# Nanobody substitutions at the RsfS interface

The target is the ribosomal silencing factor RsfS from Gammaproteobacteria.

Target sequence: MNSKNIELSLVNELDNSKAHDVVTINVSKITSEMMSMIIATGNSTRHVRSVSMAITEFAKNQDIKVIGIEGQNSGEWVLIDLGDTVVHVMLSETRKLYDLEKLWSQPKSAS

Starting nanobody (numbered sequentially along the chain): QVKLQESGGGLVQPGESLTLSCAVSVRLVTIIRIGWYRQAPGKQREMVASIDMLGRLTYLDSVKGRFTVSRDNTKNTVKLQMNSLKPEDTAIYYCNALYPGDRGLENYWGQGTQVTVSS

In silico complex, binder last:
Amino acid sequence: MNSKNIELSLVNELDNSKAHDVVTINVSKITSEMMSMIIATGNSTRHVRSVSMAITEFAKNQDIKVIGIEGQNSGEWVLIDLGDTVVHVMLSETRKLYDLEKLWSQPKSAS
Amino acid sequence: QVKLQESGGGLVQPGESLTLSCAVSVRLVTIIRIGWYRQAPGKQREMVASIDMLGRLTYLDSVKGRFTVSRDNTKNTVKLQMNSLKPEDTAIYYCNALYPGDRGLENYWGQGTQVTVSS
Repeated sequence: MNSKNIELSLVNELDNSKAHDVVTINVSKITSEMMSMIIATGNSTRHVRSVSMAITEFAKNQDIKVIGIEGQNSGEWVLIDLGDTVVHVMLSETRKLYDLEKLWSQPKSAS
Repeated sequence: QVKLQESGGGLVQPGESLTLSCAVSVRLVTIIRIGWYRQAPGKQREMVASIDMLGRLTYLDSVKGRFTVSRDNTKNTVKLQMNSLKPEDTAIYYCNALYPGDRGLENYWGQGTQVTVSS
């Protein structure tokens, strides 16, 4: 499965897990180390963990190497590194605080 | 779990240069922000230089033009080039990464490396 099909399938799995505000950001123009970042919101730490488990199982079933998973115990922000795609599943408050899609969509204008 | 290991500290004379290096146990592209802090005796730890996920750089005003932070994503290392060193730069320098962990988003710290600029 190529990277674009993987991205679409991951978004579908996030939607099936009832994650909110799913956004895909193409970062290939900014770095050569990955193609995309997917950001999604869960309703609670339990929901974030459940969504993250569903994504991890999907990746394994598709023979996509899971390079790393961080944050599952807390459920505030789970990072799933799939190589070409990195998935972030976050609580709404955490997502607003760090605003990853704004960070990646436009460069900071001041240091 | 993220592990950070600093190297490159030492004793130098004013005006000399040092390069600090930080080895990181995860892919740098996944780290929210990584950089260097320092703490002089009796003072609060302060941010010196950082790189965000996009590679955008932030510097403490007093080191701008003298210090350069950079990263090598393939070697998972972050470097701090310190030129024109002054006695007031004397401190323990720490590598720091902002990254998700067991208790939410966490700051991870290395053990520190001493930089001493003689007077």

All structures here are models, and each verdict on whether binding rises, falls or holds is computed rather than measured.

## CDR3 beside target Asn73

The variant p.Asp102Asn ranks level with the starting design, which is the initial reference and keeps that role. In CDR3, Asp102 lies against target Asn73 and hydrogen-bonds to it. The asparagine gives up that contact and uses its backbone to bond to target Ser74. One polar contact seems to stand in for another, and the negative charge appears dispensable.

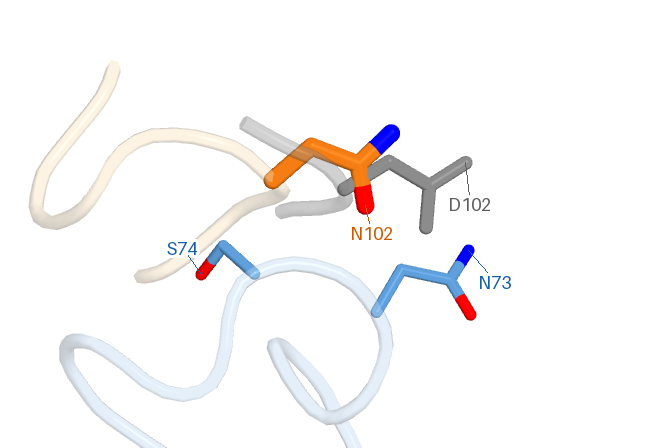
Close-up of p.Asp102Asn with target Asn73 and Ser74, showing the old side chain in gray, the new one in orange and target residues in blue. The close-ups each come from a single predicted structure, whose polar contacts are dashed; the text goes by what most predictions agree on, which may be fewer bonds.

## CDR1 and the target's strands

With p.Ile32Met in CDR1, the prediction is essentially unchanged, and the reference stays. Ile32 rests on target Trp77. The longer methionine keeps that contact and reaches target Leu100, while binder Met53 picks up target Leu103. Either hydrophobic side chain seems to serve, and the extra contacts bring no evident benefit.

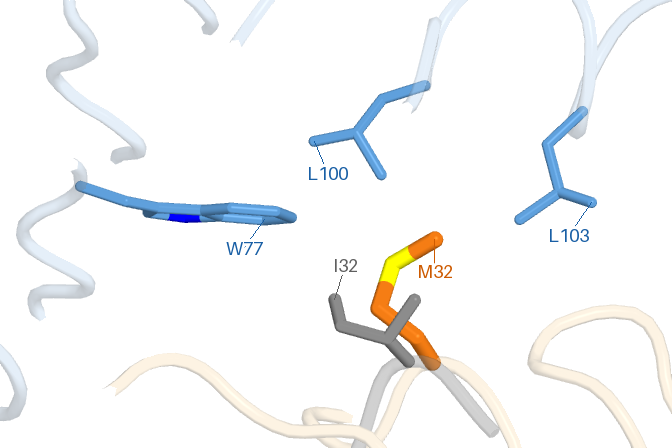
Close-up of p.Ile32Met with target Trp77, Leu100 and Leu103.

The substitution p.Arg27Glu gives a large predicted loss and is dropped. Arg27 of CDR1 forms a salt bridge with target Asp81, hydrogen-bonds to the backbone of target Glu33 and Gly83, and lies against Gly83. With glutamate, the nanobody cannot be placed reliably. A carboxylate cannot donate those hydrogen bonds and would face an acidic patch, which probably explains the loss.

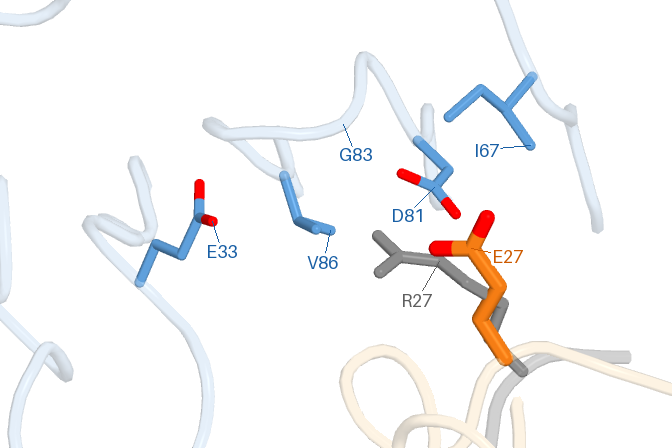
Close-up of p.Arg27Glu with target Glu33, Ile67, Asp81, Gly83 and Val86.

## CDR3 and the rim of the interface

In CDR3, p.Pro100Tyr ranks lower and is set aside. Pro100 nestles against target Glu70, Trp77 and Leu79, whereas the tyrosine variant has no dependable docked structure. Proline is compact and restricts the backbone, so a large aromatic ring may both crowd the site and loosen the loop.

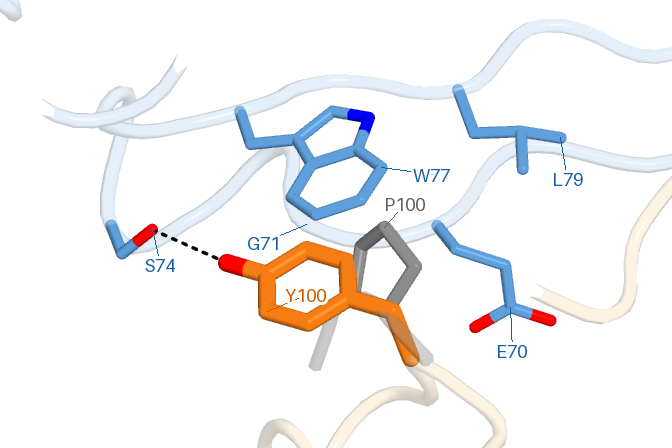
Close-up of p.Pro100Tyr with target Glu70, Gly71, Ser74, Trp77 and Leu79.

Further along the loop, p.Gly104Lys comes out behind in the prediction and is not kept. The backbone of Gly104 hydrogen-bonds to target Ser74. Lysine loses that bond and only grazes target Glu76 and Tyr98. Binder Asp102 also lets go of target Asn73, although binder Arg27 gains packing against target Asp81. Glycine may permit a local backbone shape that is harder to adopt with a side chain.

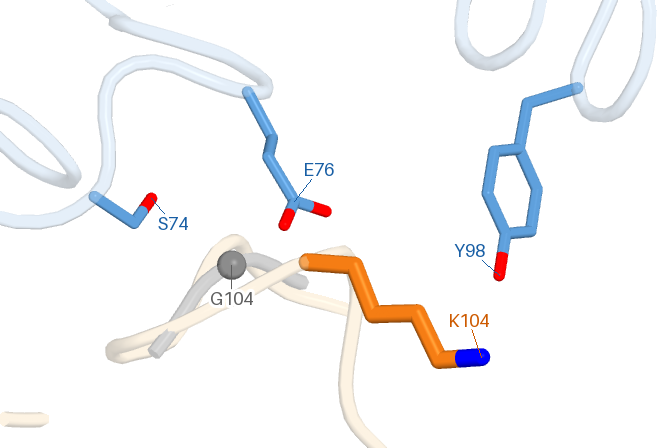
Close-up of p.Gly104Lys with target Ser74, Glu76 and Tyr98.

The CDR2 variant p.Arg56Glu ranks about even with the reference, which is retained. Arg56 just brushes target Leu103 and Gln106, and the glutamate is similarly marginal near target Ser109. In this pose neither has a firm partner, which is probably why reversing the charge matters so little.

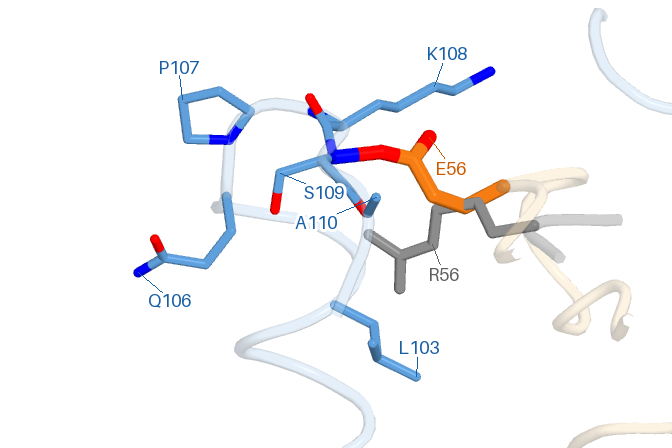
Close-up of p.Arg56Glu with target Leu103, Gln106, Pro107, Lys108, Ser109 and Ala110.

Back in CDR3, p.Arg103Ile brings neither a predicted gain nor a loss, so it is not adopted. Both arginine and isoleucine make only glancing contact with target Ser74 and Glu76. Despite the nearby acid, the arginine's charge seems to contribute little.

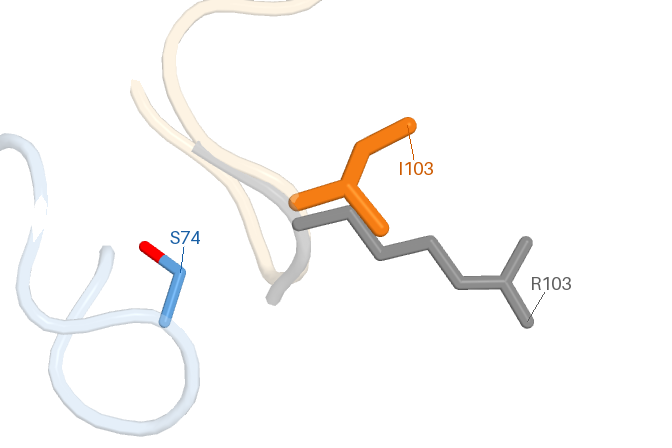
Close-up of p.Arg103Ile with target Ser74.

At the same position, p.Arg103Lys ties with the reference and does not replace it. Lysine keeps the positive charge and skims target Ser74 alone, without the faint contact to Glu76. Two basic residues and a hydrophobic one rank alike here, as would be expected of a side chain on the fringe of the interface.

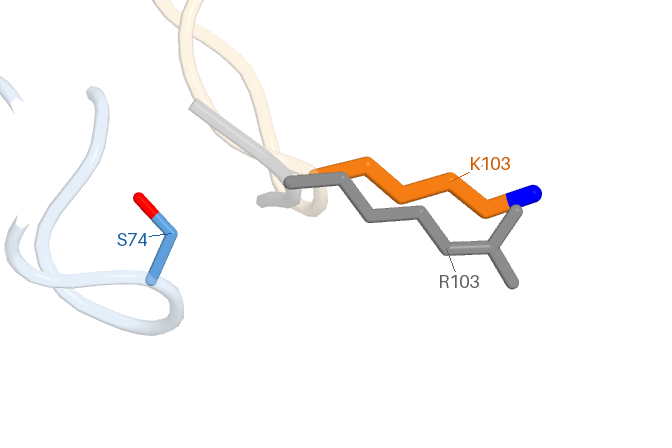
Close-up of p.Arg103Lys with target Ser74.

For p.Tyr99Phe, the ranking holds steady and the reference is unchanged. Tyr99 of CDR3 lies against target Glu70 and Leu79, and phenylalanine preserves both contacts. Since the two residues differ only by a hydroxyl, the ring appears to be the useful part.

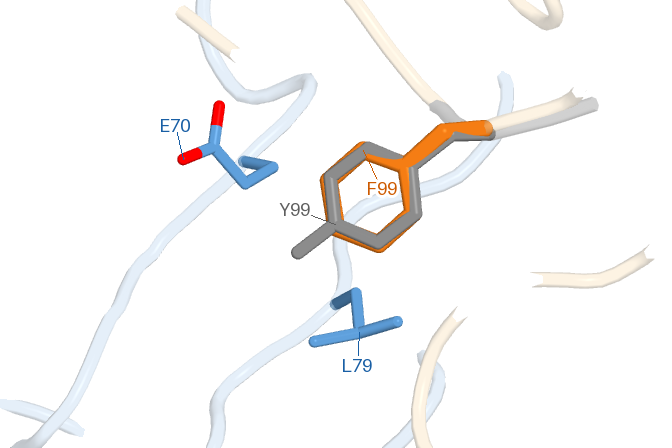
Close-up of p.Tyr99Phe with target Glu70 and Leu79.

The variant p.Pro100Glu is a predicted loss and is discarded. Of the proline's partners, target Glu70, Trp77 and Leu79, glutamate keeps only Trp77. The nanobody also shifts, bringing binder Asp102 close to the like charge of target Glu70. Binder Arg27 and Val29 lose their contacts with target Glu33, binder Met53 trades target Trp104 for Met37, and binder Tyr99 gains a hydrogen bond to Glu70. Tyrosine and glutamate both rank below proline, which suggests that its snug fit and rigidity matter more than charge alone.

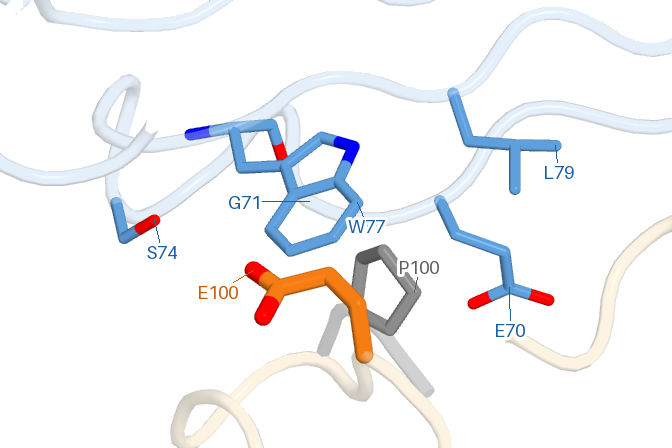
Close-up of p.Pro100Glu with target Glu70, Gly71, Ser74, Trp77 and Leu79.

## Charged side chains in CDR2 and CDR1

In CDR2, p.Asp52Asn comes out behind in the prediction and is left out. Asp52 makes only slight contact with target Leu103, yet the asparagine variant has no trustworthy placement on the target. The contacts do not explain this. The aspartate might help shape its own loop, but that is conjecture.

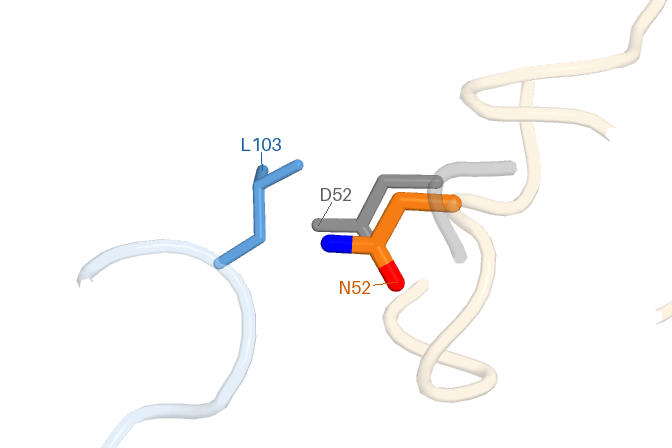
Close-up of p.Asp52Asn with target Leu103.

The substitution p.Arg27Thr ranks lower, so the reference keeps its arginine. Threonine is uncharged and probably too short to reproduce the salt bridge to target Asp81 or the bonds to the backbone of Glu33 and Gly83. The modelled docking becomes uncertain. A neutral replacement costs something as well as an acidic one, so the arginine's own interactions seem to count, with repulsion perhaps adding to glutamate's larger penalty.

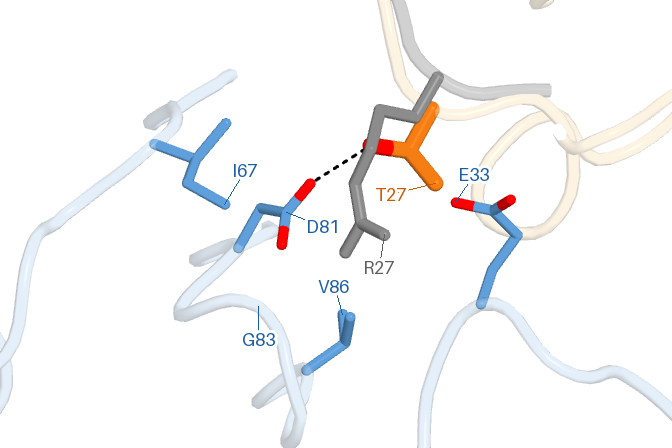
Close-up of p.Arg27Thr with target Glu33, Ile67, Asp81, Gly83 and Val86.

## CDR3 and CDR2 across the binding face

With p.Asp102Arg in CDR3, there is a large predicted gain, and this variant becomes the reference. The arginine itself only grazes target Asn73 and Ser74, giving up the aspartate's hydrogen bond and packing with Asn73. The wider change is a shift in pose. Binder Asp52 now hydrogen-bonds to target Tyr98, and binder Met53 leaves target Trp104 to settle against Met37 and Trp77. Binder Arg27 loses its packing against target Gly83, and binder Val29 its contact with target Glu33.

The new side chain's contacts do not account for the gain. A positive charge may suit the neighborhood of target Glu70 and Glu76, or the new seating of CDR2 may be responsible. Simply removing the acid seems insufficient, since asparagine here makes no difference.

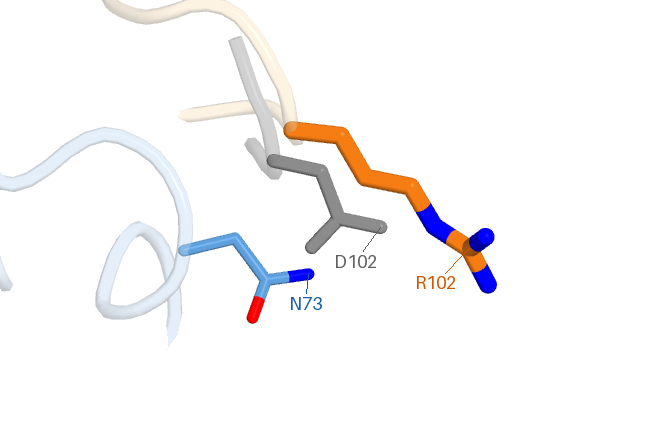
Close-up of p.Asp102Arg with target Asn73.

On this background, p.Tyr99Ile ranks far lower and is not carried forward. Tyr99 of CDR3 rests against target Glu70 in the reference, while the isoleucine variant yields no reliable complex. Given that phenylalanine is tolerated in the starting design, the position probably needs a flat aromatic ring, which a shorter, branched hydrophobic side chain cannot mimic.

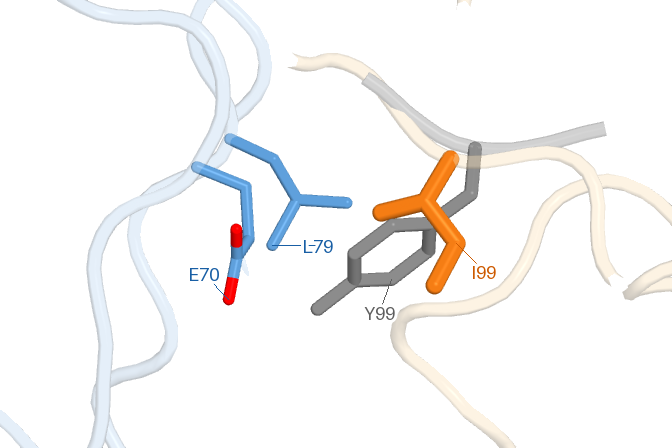
Close-up of p.Tyr99Ile with target Glu70 and Leu79.

The CDR2 substitution p.Gly55Phe comes out ahead in the prediction and joins p.Asp102Arg in a new reference. Gly55 scarcely reaches target Ile30, whereas the phenylalanine ring lies against both Val27 and Ile30 of that target loop. Covering these nonpolar side chains is a plausible source of the gain.

The pose also shifts and may contribute. Binder Leu54 exchanges target Ile25 for Leu100, and binder Arg56 now hydrogen-bonds to the backbone of target Tyr98 and Asp99. The bond from binder Asp52 to target Tyr98 disappears, so the higher ranking does not depend on it.

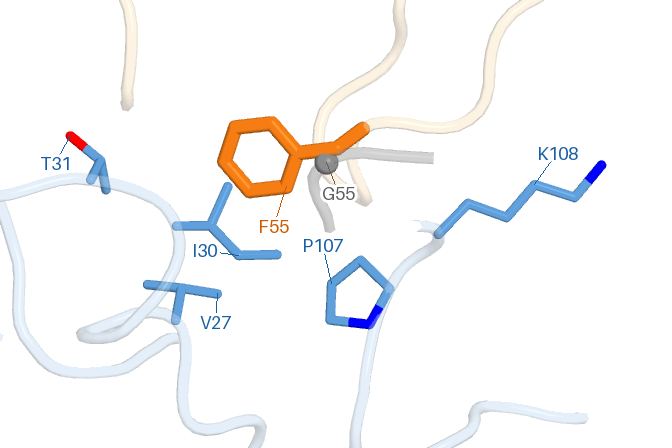
Close-up of p.Gly55Phe with target Val27, Ile30, Thr31, Pro107 and Lys108.

In CDR3, p.Arg102His ranks on a par with the reference, which keeps its arginine. Where Arg102 only brushes target Asn73 and Ser74, histidine lies against Asn73 and hydrogen-bonds to it. That closer contact brings no predicted gain. Histidine is mostly uncharged at neutral pH, so a full positive charge is apparently not required, at least with binder Phe55 present.

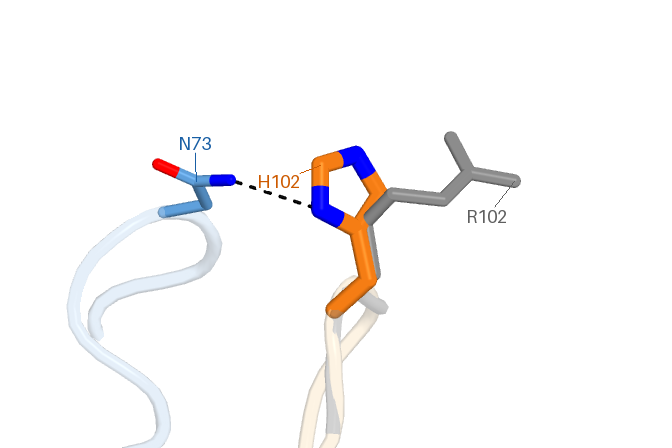
Close-up of p.Arg102His with target Asn73.

## What the target wants from a binder

The best design overall is p.Gly55Phe/p.Asp102Arg, which ranks far higher than the start and has a confidently modelled interface.

Its sequence: QVKLQESGGGLVQPGESLTLSCAVSVRLVTIIRIGWYRQAPGKQREMVASIDMLFRLTYLDSVKGRFTVSRDNTKNTVKLQMNSLKPEDTAIYYCNALYPGRRGLENYWGQGTQVTVSS

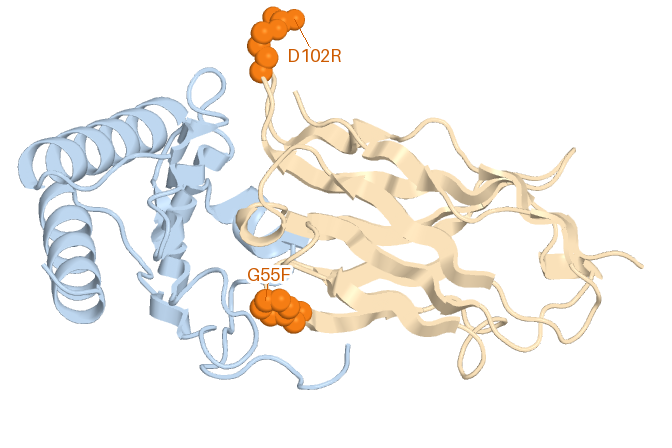
The whole final complex, with the target in pale blue, the binder in pale orange and the side chains that differ from the start as orange spheres.

The predictions favor a binder that covers the hydrophobic strand surface around target Trp77 and Leu79. In CDR3, that means a compact proline at position 100 and an aromatic ring at 99, with glycine at 104 bonding through its backbone to target Ser74. Binder position 32 meets Trp77 with either isoleucine or methionine. Binder Thr30, Met53 and Leu105 also cover this surface in the model, though no variant tests them.

At the acidic patch around target Asp81, the predictions favor arginine at binder position 27, which supplies charge, reach and hydrogen-bond donors. In CDR2, they favor phenylalanine at 55 against target Val27 and Ile30, and keeping aspartate at 52 for reasons that remain unclear. Binder Arg56 ends up with backbone bonds and a salt bridge to target Asp99, so its tolerance of glutamate in the starting pose may no longer apply.

At binder position 102, arginine is favored over aspartate, and histidine does about as well in the final background. Position 103 appears permissive. The changes to avoid, according to the predictions, are glutamate or threonine at binder position 27, asparagine at 52, isoleucine at 99, tyrosine or glutamate at 100, and lysine at 104.